Interviewer: A lysine, long and positively charged, sits on a strand of the head decoration protein from Fusobacteriaceae, facing a helical minibinder of 78 residues.

The target sequence is: MASFERKSYTQERGIKRIQGDMKVVLGKEEVTLETYTALAQSKTDGKFYKYVPGDADKGIIIGLYTGDKIVLTAAGKDVLGTITTQAIVGKEDIKGIDFGTDFTAITQLKQSGIIIVDTIDGTEEA

The starting binder is: SAELVREMIAALETAAESARERGLLANANMFEVIAILLEEEDYDEAKRHGQKVQFNPADFPDTPEMRRLRALHEALFQ

Predicted structure:
């Protein structure tokens, strides 16, 4: 079948490739994690938390949360989530980063294996 | 057996605490993932993760806690 022309244009919105994911323990905190929220691994307990720019404990991005939106609380049971550390993704699809003020985030993502690309002619769906 | 599963969960939580105290954060996360899968009765997934554990001497010193963990691992995940 001759499909071709705009090869990547039938892909899901914004995210071009995720190269697998892994299970991790999400730390207890009062936060909502949306899909593709940047996560850091705490240097204190090894659990994964929402990335906090400049923070000594949670200031280094390890990957992007790949599960469904989840509301975390500071109480209750530990919960599992999944992350990816290898992806090609549009900047607008990543949550939890203000790229206008956090100038280290793109480099940190690249060092984790996550390549930021311009939104592909976002016209593929609209 | 249910008793072995409960003992394994306790052993994994103890091992995770020990790993955190030793700065072995990746091990601590791995132990807790397996413990949570067992608590959720997802035994196939727990076994799959448990079978990936490598008992290297540097990370698994010869202590009563680690010997118990290894024994339970062999009994449940072989």
């Amino acid at each position: 079948m001759a499909s071709f022309e705009r090869k990547s244009y039938t892909q899901e919105r914004g995210i071009k490739r995720i190269q697998g994911d892994m299970k991790v323990v999400l730390g207890k905190e009062e936060v909502t994690l949306e899909t593709y929220t940047a996560l850091a691994q705490s240097k204190t307990d090894g659990k994964f938390y929402k990335y906090v720019p400049g923070d000594a404990d949670k200031g280094i991005i390890i990957g992007l949360y790949t599960g469904d939106k989840i509301v975390l609380t500071a109480a209750g049971k530990d919960v599992l989530g999944t992350i990816t550390t290898q992806a090609i993704v549009g900047k607008e699809d990543i949550k939890g980063i203000d790229f206008g003020t956090d100038f280290t985030a793109i480099t940190q993502l690249k060092q984790s294996g996550i390549i930021i690309v311009d939104t592909i002619d976002g016209t593929e769906e609209a | 057996s249910a008793e072995l599963v409960r003992e394994m969960i306790a052993a994994l939580e103890t091992a995770a605490e020990s790993a955190r105290e030793r700065g072995l954060l990746a091990n601590a996360n791995m132990f807790e993932v397996i413990a949570i899968l067992l608590e959720e009765e997802d035994y196939d997934e727990a076994k799959r993760h448990g079978q990936k554990v490598q008992f290297n001497p540097a990370d698994f010193p010869d202590t009563p806690e680690m010997r118990r963990l290894r024994a339970l691992h062999e009994a449940l995940f072989q």

How do they meet?

Designer: The binder's second helix lies against that lysine, target Lys23, and against target Val24, Val25 and Leu80. Its first helix reaches the target loop containing Asp45, and its third meets Lys23. All structures and binding outcomes here are computed, with no measured affinities behind them.

Interviewer: What does E32D do?

Designer: Predicted binding stays about the same. Binder Glu32, on the second helix, lies near the like charge of target Asp78. The shorter aspartate only grazes target Val25 and is still negative. The starting design remains the reference, the best so far.

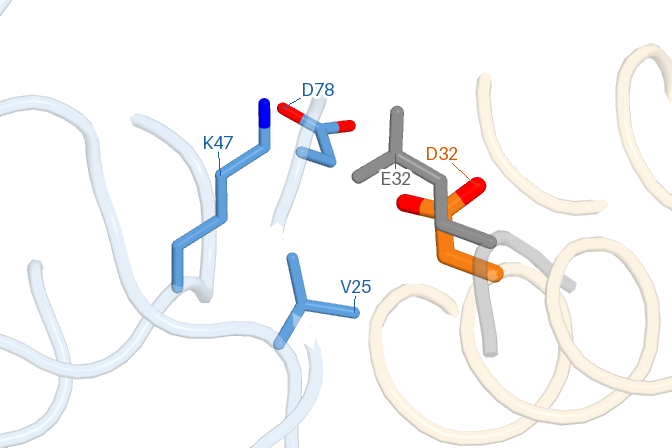
E32D is shown with the old side chain gray, the new one orange, and target Val25, Lys47 and Asp78 blue. These views use one predicted model apiece and draw its polar contacts as dashes; the discussion ignores those that don't recur across predictions.

Interviewer: And L25D?

Designer: It underperforms in silico. Binder Leu25, on the second helix, rests against target Lys43 and Gly46, whereas the aspartate variant has no reliable pose. Losing nonpolar packing is a plausible cause.

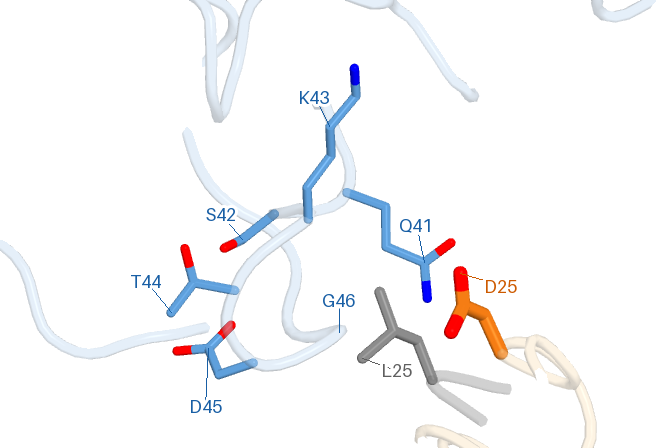
L25D is shown with target Gln41, Lys43 and Gly46.

Interviewer: What about L25T+H49L?

Designer: Predicted binding is weaker. The pair replaces the leucine beside target Lys43 and the third-helix histidine against target Lys23. No dependable pose emerges, and neither mutation can be blamed alone.

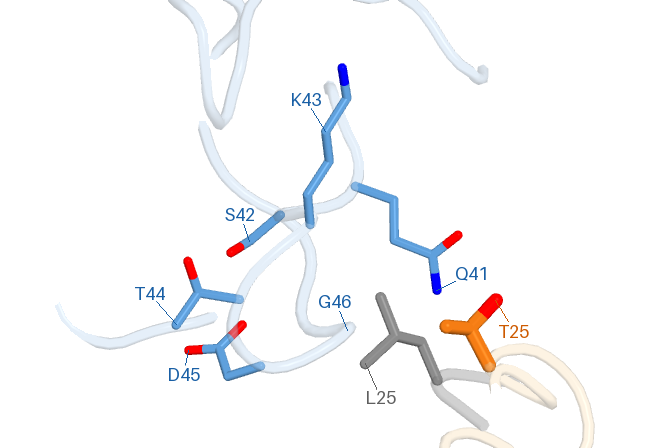
L25T appears beside target Gln41, Lys43 and Gly46.

Interviewer: How does R20N+E45D fare?

Designer: It is predicted to weaken binding. Binder Arg20, on the first helix, touches target Asp45, while binder Glu45, on the third, touches target Lys23. Shorter side chains may not reach, but the variant's placement is too uncertain to tell.

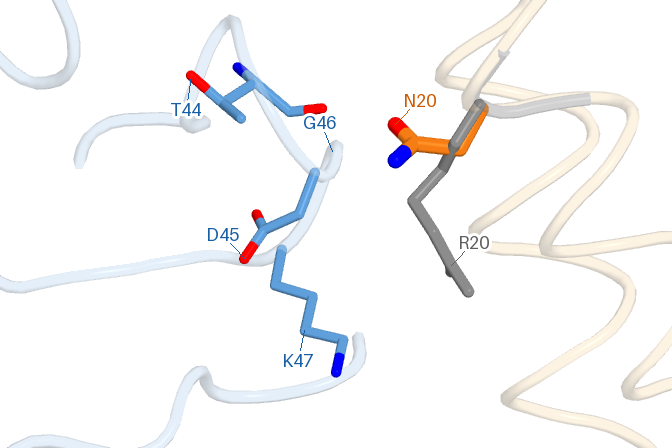
R20N is laid onto the earlier design's pose, near target Thr44, Asp45 and Gly46.

Interviewer: And E45I?

Designer: It performs about like the reference in silico. Isoleucine only brushes target Lys23, where glutamate rests against it, suggesting that this contact contributes little.

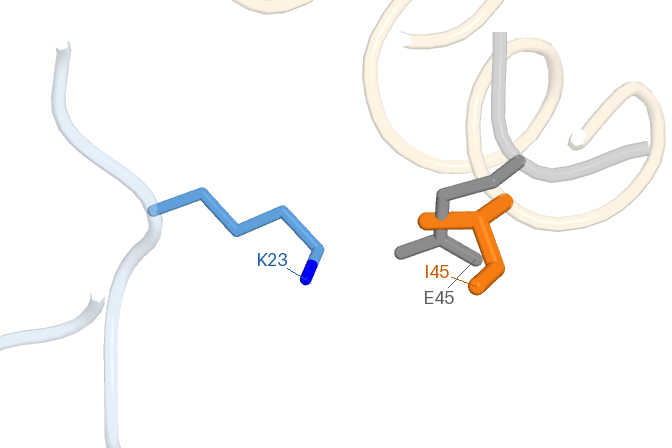
E45I is shown with target Lys23.

Interviewer: What comes of N29M?

Designer: Predicted binding hardly changes. Binder Asn29, on the second helix, touches target Val24 and hydrogen-bonds to the backbone of target Val25. Methionine gives up that bond but contacts target Val24, Val25, Lys47 and Phe48, perhaps an even trade. It is not kept.

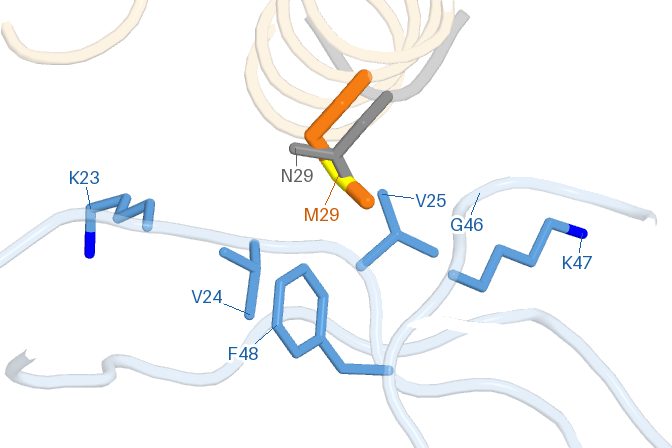
N29M appears among target Val24, Val25, Lys47 and Phe48.

Interviewer: What about E32N?

Designer: It outperforms in silico and becomes the reference. Asparagine only grazes target Val25, as aspartate does, so removing the negative charge near target Asp78 is the likely benefit. Binder Arg20 and Asn29 gain hydrogen bonds to the backbones of target Thr44 and Lys23, respectively, and binder Leu25 trades target Gly46 for Gln41.

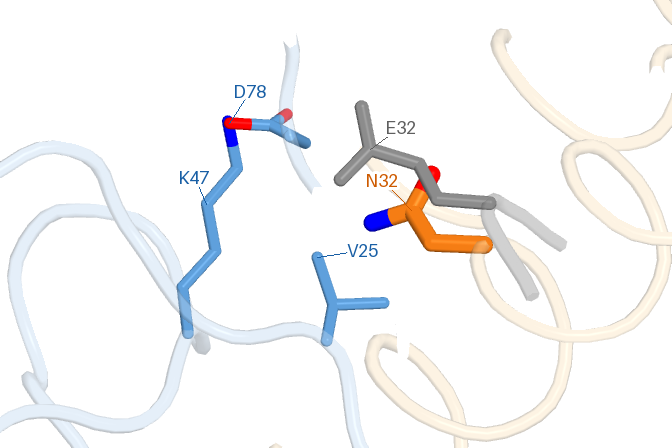
E32N is shown with target Val25, Lys47 and Asp78.

Interviewer: And V33L?

Designer: Predicted binding is far weaker, with no trustworthy pose. Binder Val33, on the second helix, nestles among target Lys23, Val24 and Leu80. Leucine is also nonpolar but larger, so the space probably cannot accommodate it.

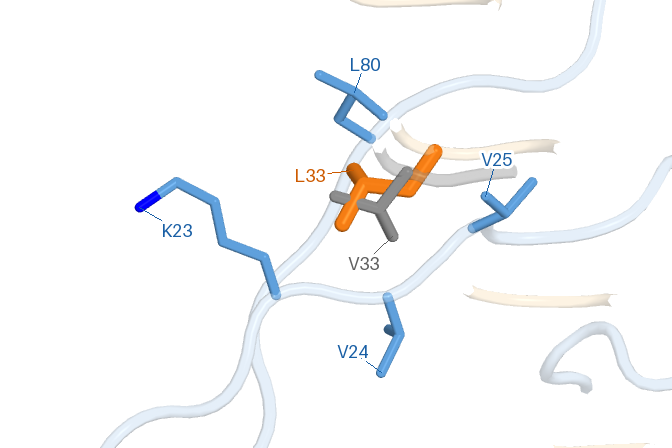
V33L appears among target Lys23, Val24, Val25 and Leu80.

Interviewer: How about L25F+E45D?

Designer: It underperforms badly in silico. In the reference, binder Leu25 contacts target Gln41 and Lys43 and makes a backbone hydrogen bond to Gln41, while binder Glu45 meets target Lys23. The variant cannot be placed reliably. The ring may be too bulky, though the aspartate could also contribute.

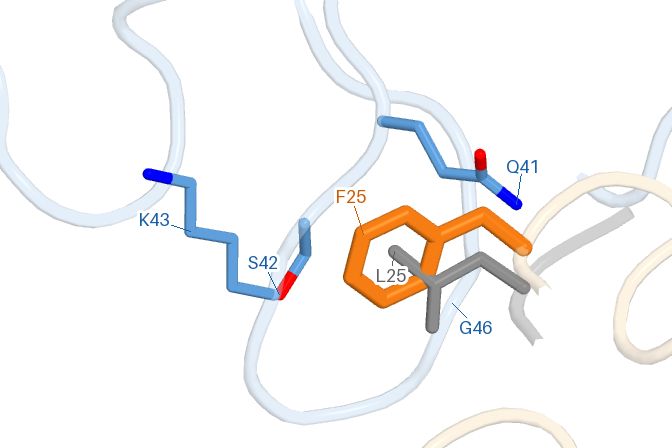
L25F is shown with target Gln41, Ser42 and Lys43.

Interviewer: What does L37F do?

Designer: It leaves predicted binding about level and is not kept. Either side chain at this second-helix position lies against target Lys23 and Leu80, so there seems to be room for a ring. Binder Glu45 loses its contact with target Lys23.

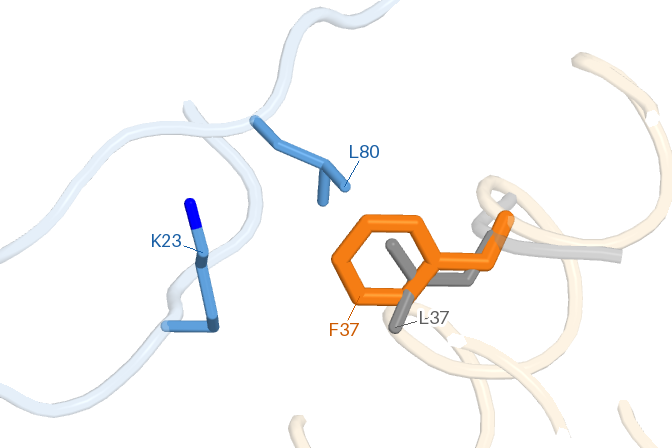
L37F appears beside target Lys23 and Leu80.

Interviewer: And I36V?

Designer: This mutation is predicted to strengthen binding and joins the reference. Valine keeps isoleucine's contacts with target Val25 and Leu80, while binder Asn32 gains packing against target Val25 and a hydrogen bond to the backbone of target Asp45. The smaller side chain may let the second helix settle closer.

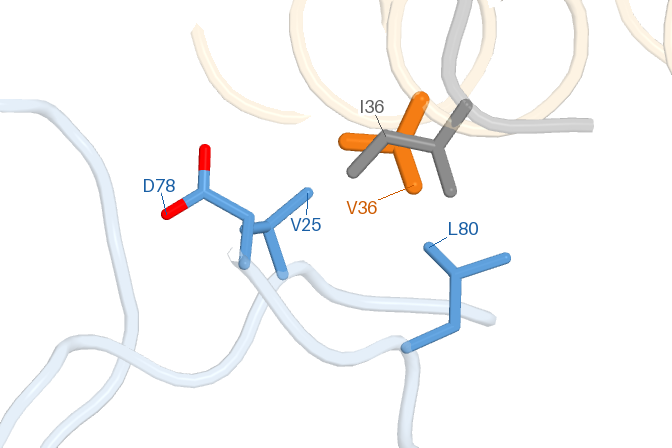
I36V is shown with target Val25, Asp78 and Leu80.

Interviewer: What happens with R20E?

Designer: Predicted binding is much weaker. Binder Arg20 hydrogen-bonds to the backbone of target Thr44 and lies against target Asp45 and Gly46. Glutamate holds no lasting contact, plausibly because that aspartate repels it.

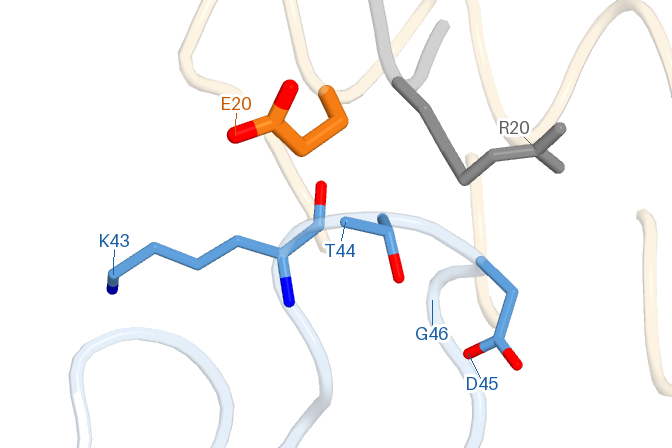
R20E appears beside target Thr44, Asp45 and Gly46.

Interviewer: And L25V?

Designer: It is predicted to weaken binding sharply, leaving no reliable pose. Valine is nonpolar but shorter and branched nearer the backbone, so it may fail to reproduce leucine's fit against target Gln41 and Lys43.

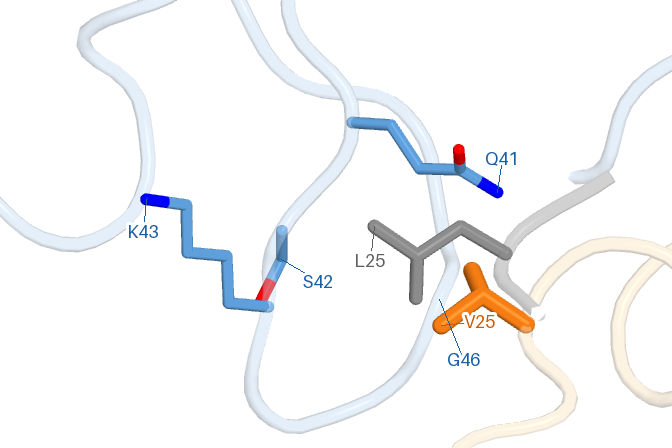
L25V is shown with target Gln41, Ser42 and Lys43.

Interviewer: How does E45W+H49F fare?

Designer: In silico, it underperforms by a wide margin. Binder Glu45 forms a salt bridge with target Lys23 in this reference, whereas tryptophan finds no stable contact. Phenylalanine touches that lysine, as histidine does. Nonpolar rings may suit its charge poorly, but their effects cannot be separated.

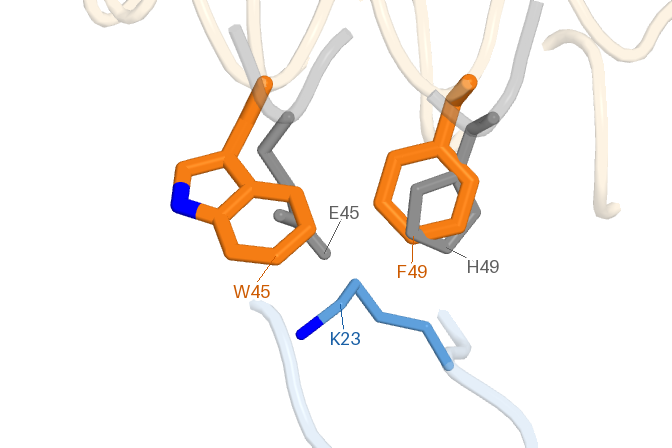
E45W+H49F is shown with target Lys23.

Interviewer: What about V36M+E45L?

Designer: Predicted binding is far weaker. Methionine keeps target Val25 and Leu80 and adds Asp78 and Val79, but binder Asn32 loses its packing on target Val25 and its bond to target Asp45. Leucine touches target Lys23 without the salt bridge. The methionine may prop the helix away, though it is not tested alone.

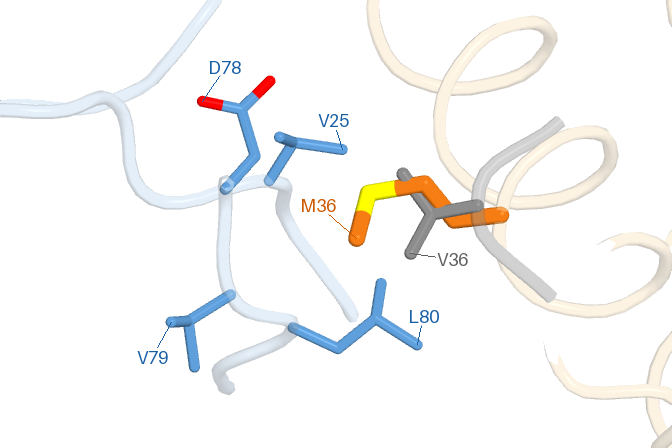
V36M appears among target Val25, Asp78, Val79 and Leu80.

Interviewer: And R20M+E45A?

Designer: Predicted binding is stronger, and both mutations enter the reference. Methionine gives up arginine's bond to target Thr44 and lies against target Gln41, Lys43 and Gly46. Alanine loses touch with target Lys23. Binder Asn32 gains target Lys47, but binder Leu25 loses target Lys43, binder Asn29 loses its bond to target Val25, and binder Glu13 approaches the like-charged target Asp78. The new packing may outweigh these costs, though neither mutation earns the credit alone.

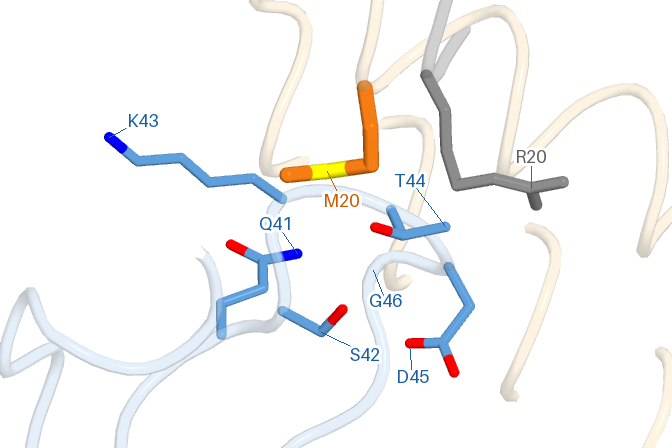
R20M is shown with target Gln41, Lys43 and Gly46.

Interviewer: What does N32D do?

Designer: It is predicted to weaken binding greatly. Binder Asn32 contacts target Val25 and Lys47 and bonds to the backbone of target Asp45, while aspartate merely skims them. Binder Val36 also loses target Val25, among other shifts. Aspartate lacks the amide's hydrogen-bond donor and restores negative charge near the target's acidic residues, which probably explains the drop.

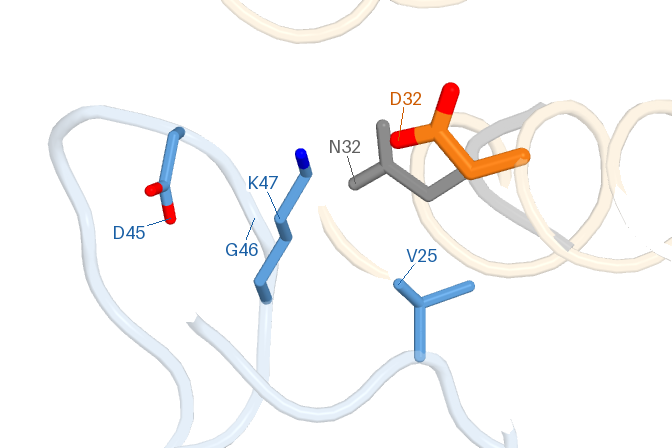
N32D appears among target Val25, Asp45 and Lys47.

Interviewer: How about N29M+H49E?

Designer: It roughly ties in silico, so the reference stands. Methionine keeps target Phe48 and swaps target Val24 for Met22, losing asparagine's bond to the backbone of target Lys23. Glutamate forms a salt bridge with that lysine, which histidine scarcely reaches, while binder Leu25 loses packing on target Gln41. Gains and losses may cancel.

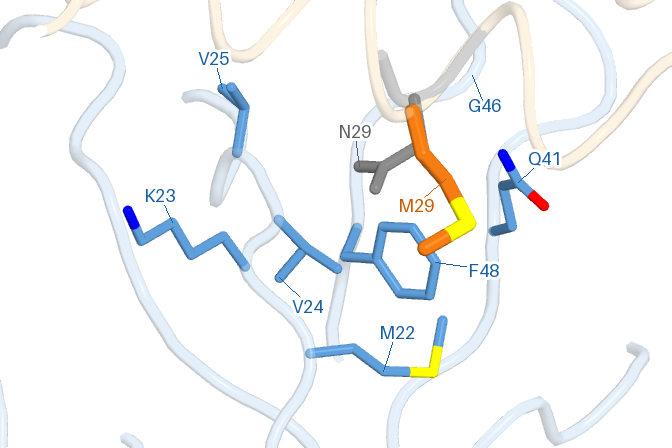
N29M is shown with target Met22, Lys23, Val24 and Phe48.

Interviewer: And M20R+L25T?

Designer: It underperforms heavily in silico, without a dependable pose. Binder Met20 and Leu25 both rest against target Gln41 in the reference. Arginine is compatible with earlier poses, so suspicion falls on threonine, although this variant does not isolate it.

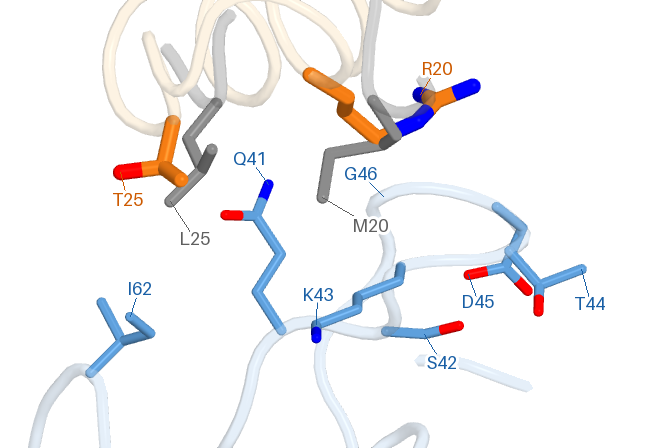
M20R+L25T appears beside target Gln41, Lys43 and Gly46.

Interviewer: Which design is best overall?

Designer: The one carrying R20M+E32N+I36V+E45A. Its predicted binding is far stronger than the starting design's, and its interface is modelled with confidence.

Its sequence is: SAELVREMIAALETAAESAMERGLLANANMFNVIAVLLEEEDYDAAKRHGQKVQFNPADFPDTPEMRRLRALHEALFQ

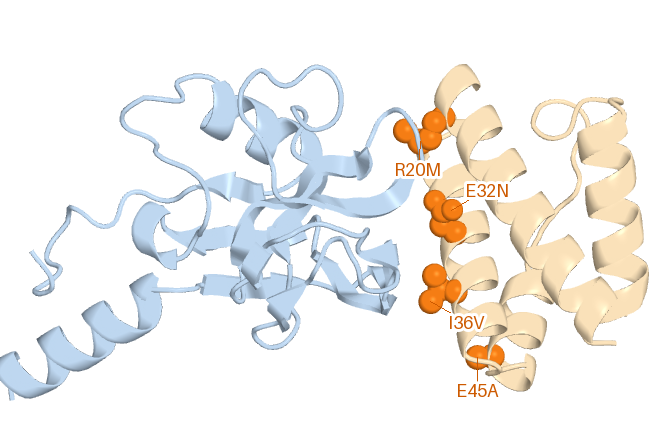
The final complex shows the target pale blue and the binder pale orange, with side chains that differ from the start as orange spheres.

Interviewer: What does this target want from a binder?

Designer: The predictions favor compact nonpolar side chains on the second helix, with valines at binder positions 33 and 36 against target Val25 and Leu80. Binder position 37 accepts leucine or phenylalanine. They favor a neutral amide at binder position 32, bonding to the backbone of target Asp45, and leucine at binder position 25 against target Gln41. Methionine at binder position 20 suits the nearby loop, at least alongside alanine at 45. Binder position 29 takes asparagine or methionine, and a salt bridge to target Lys23 appears optional.

The predictions argue against acidic residues at binder positions 20 and 32, replacing binder Leu25, and extra bulk at binder position 33 and probably 36.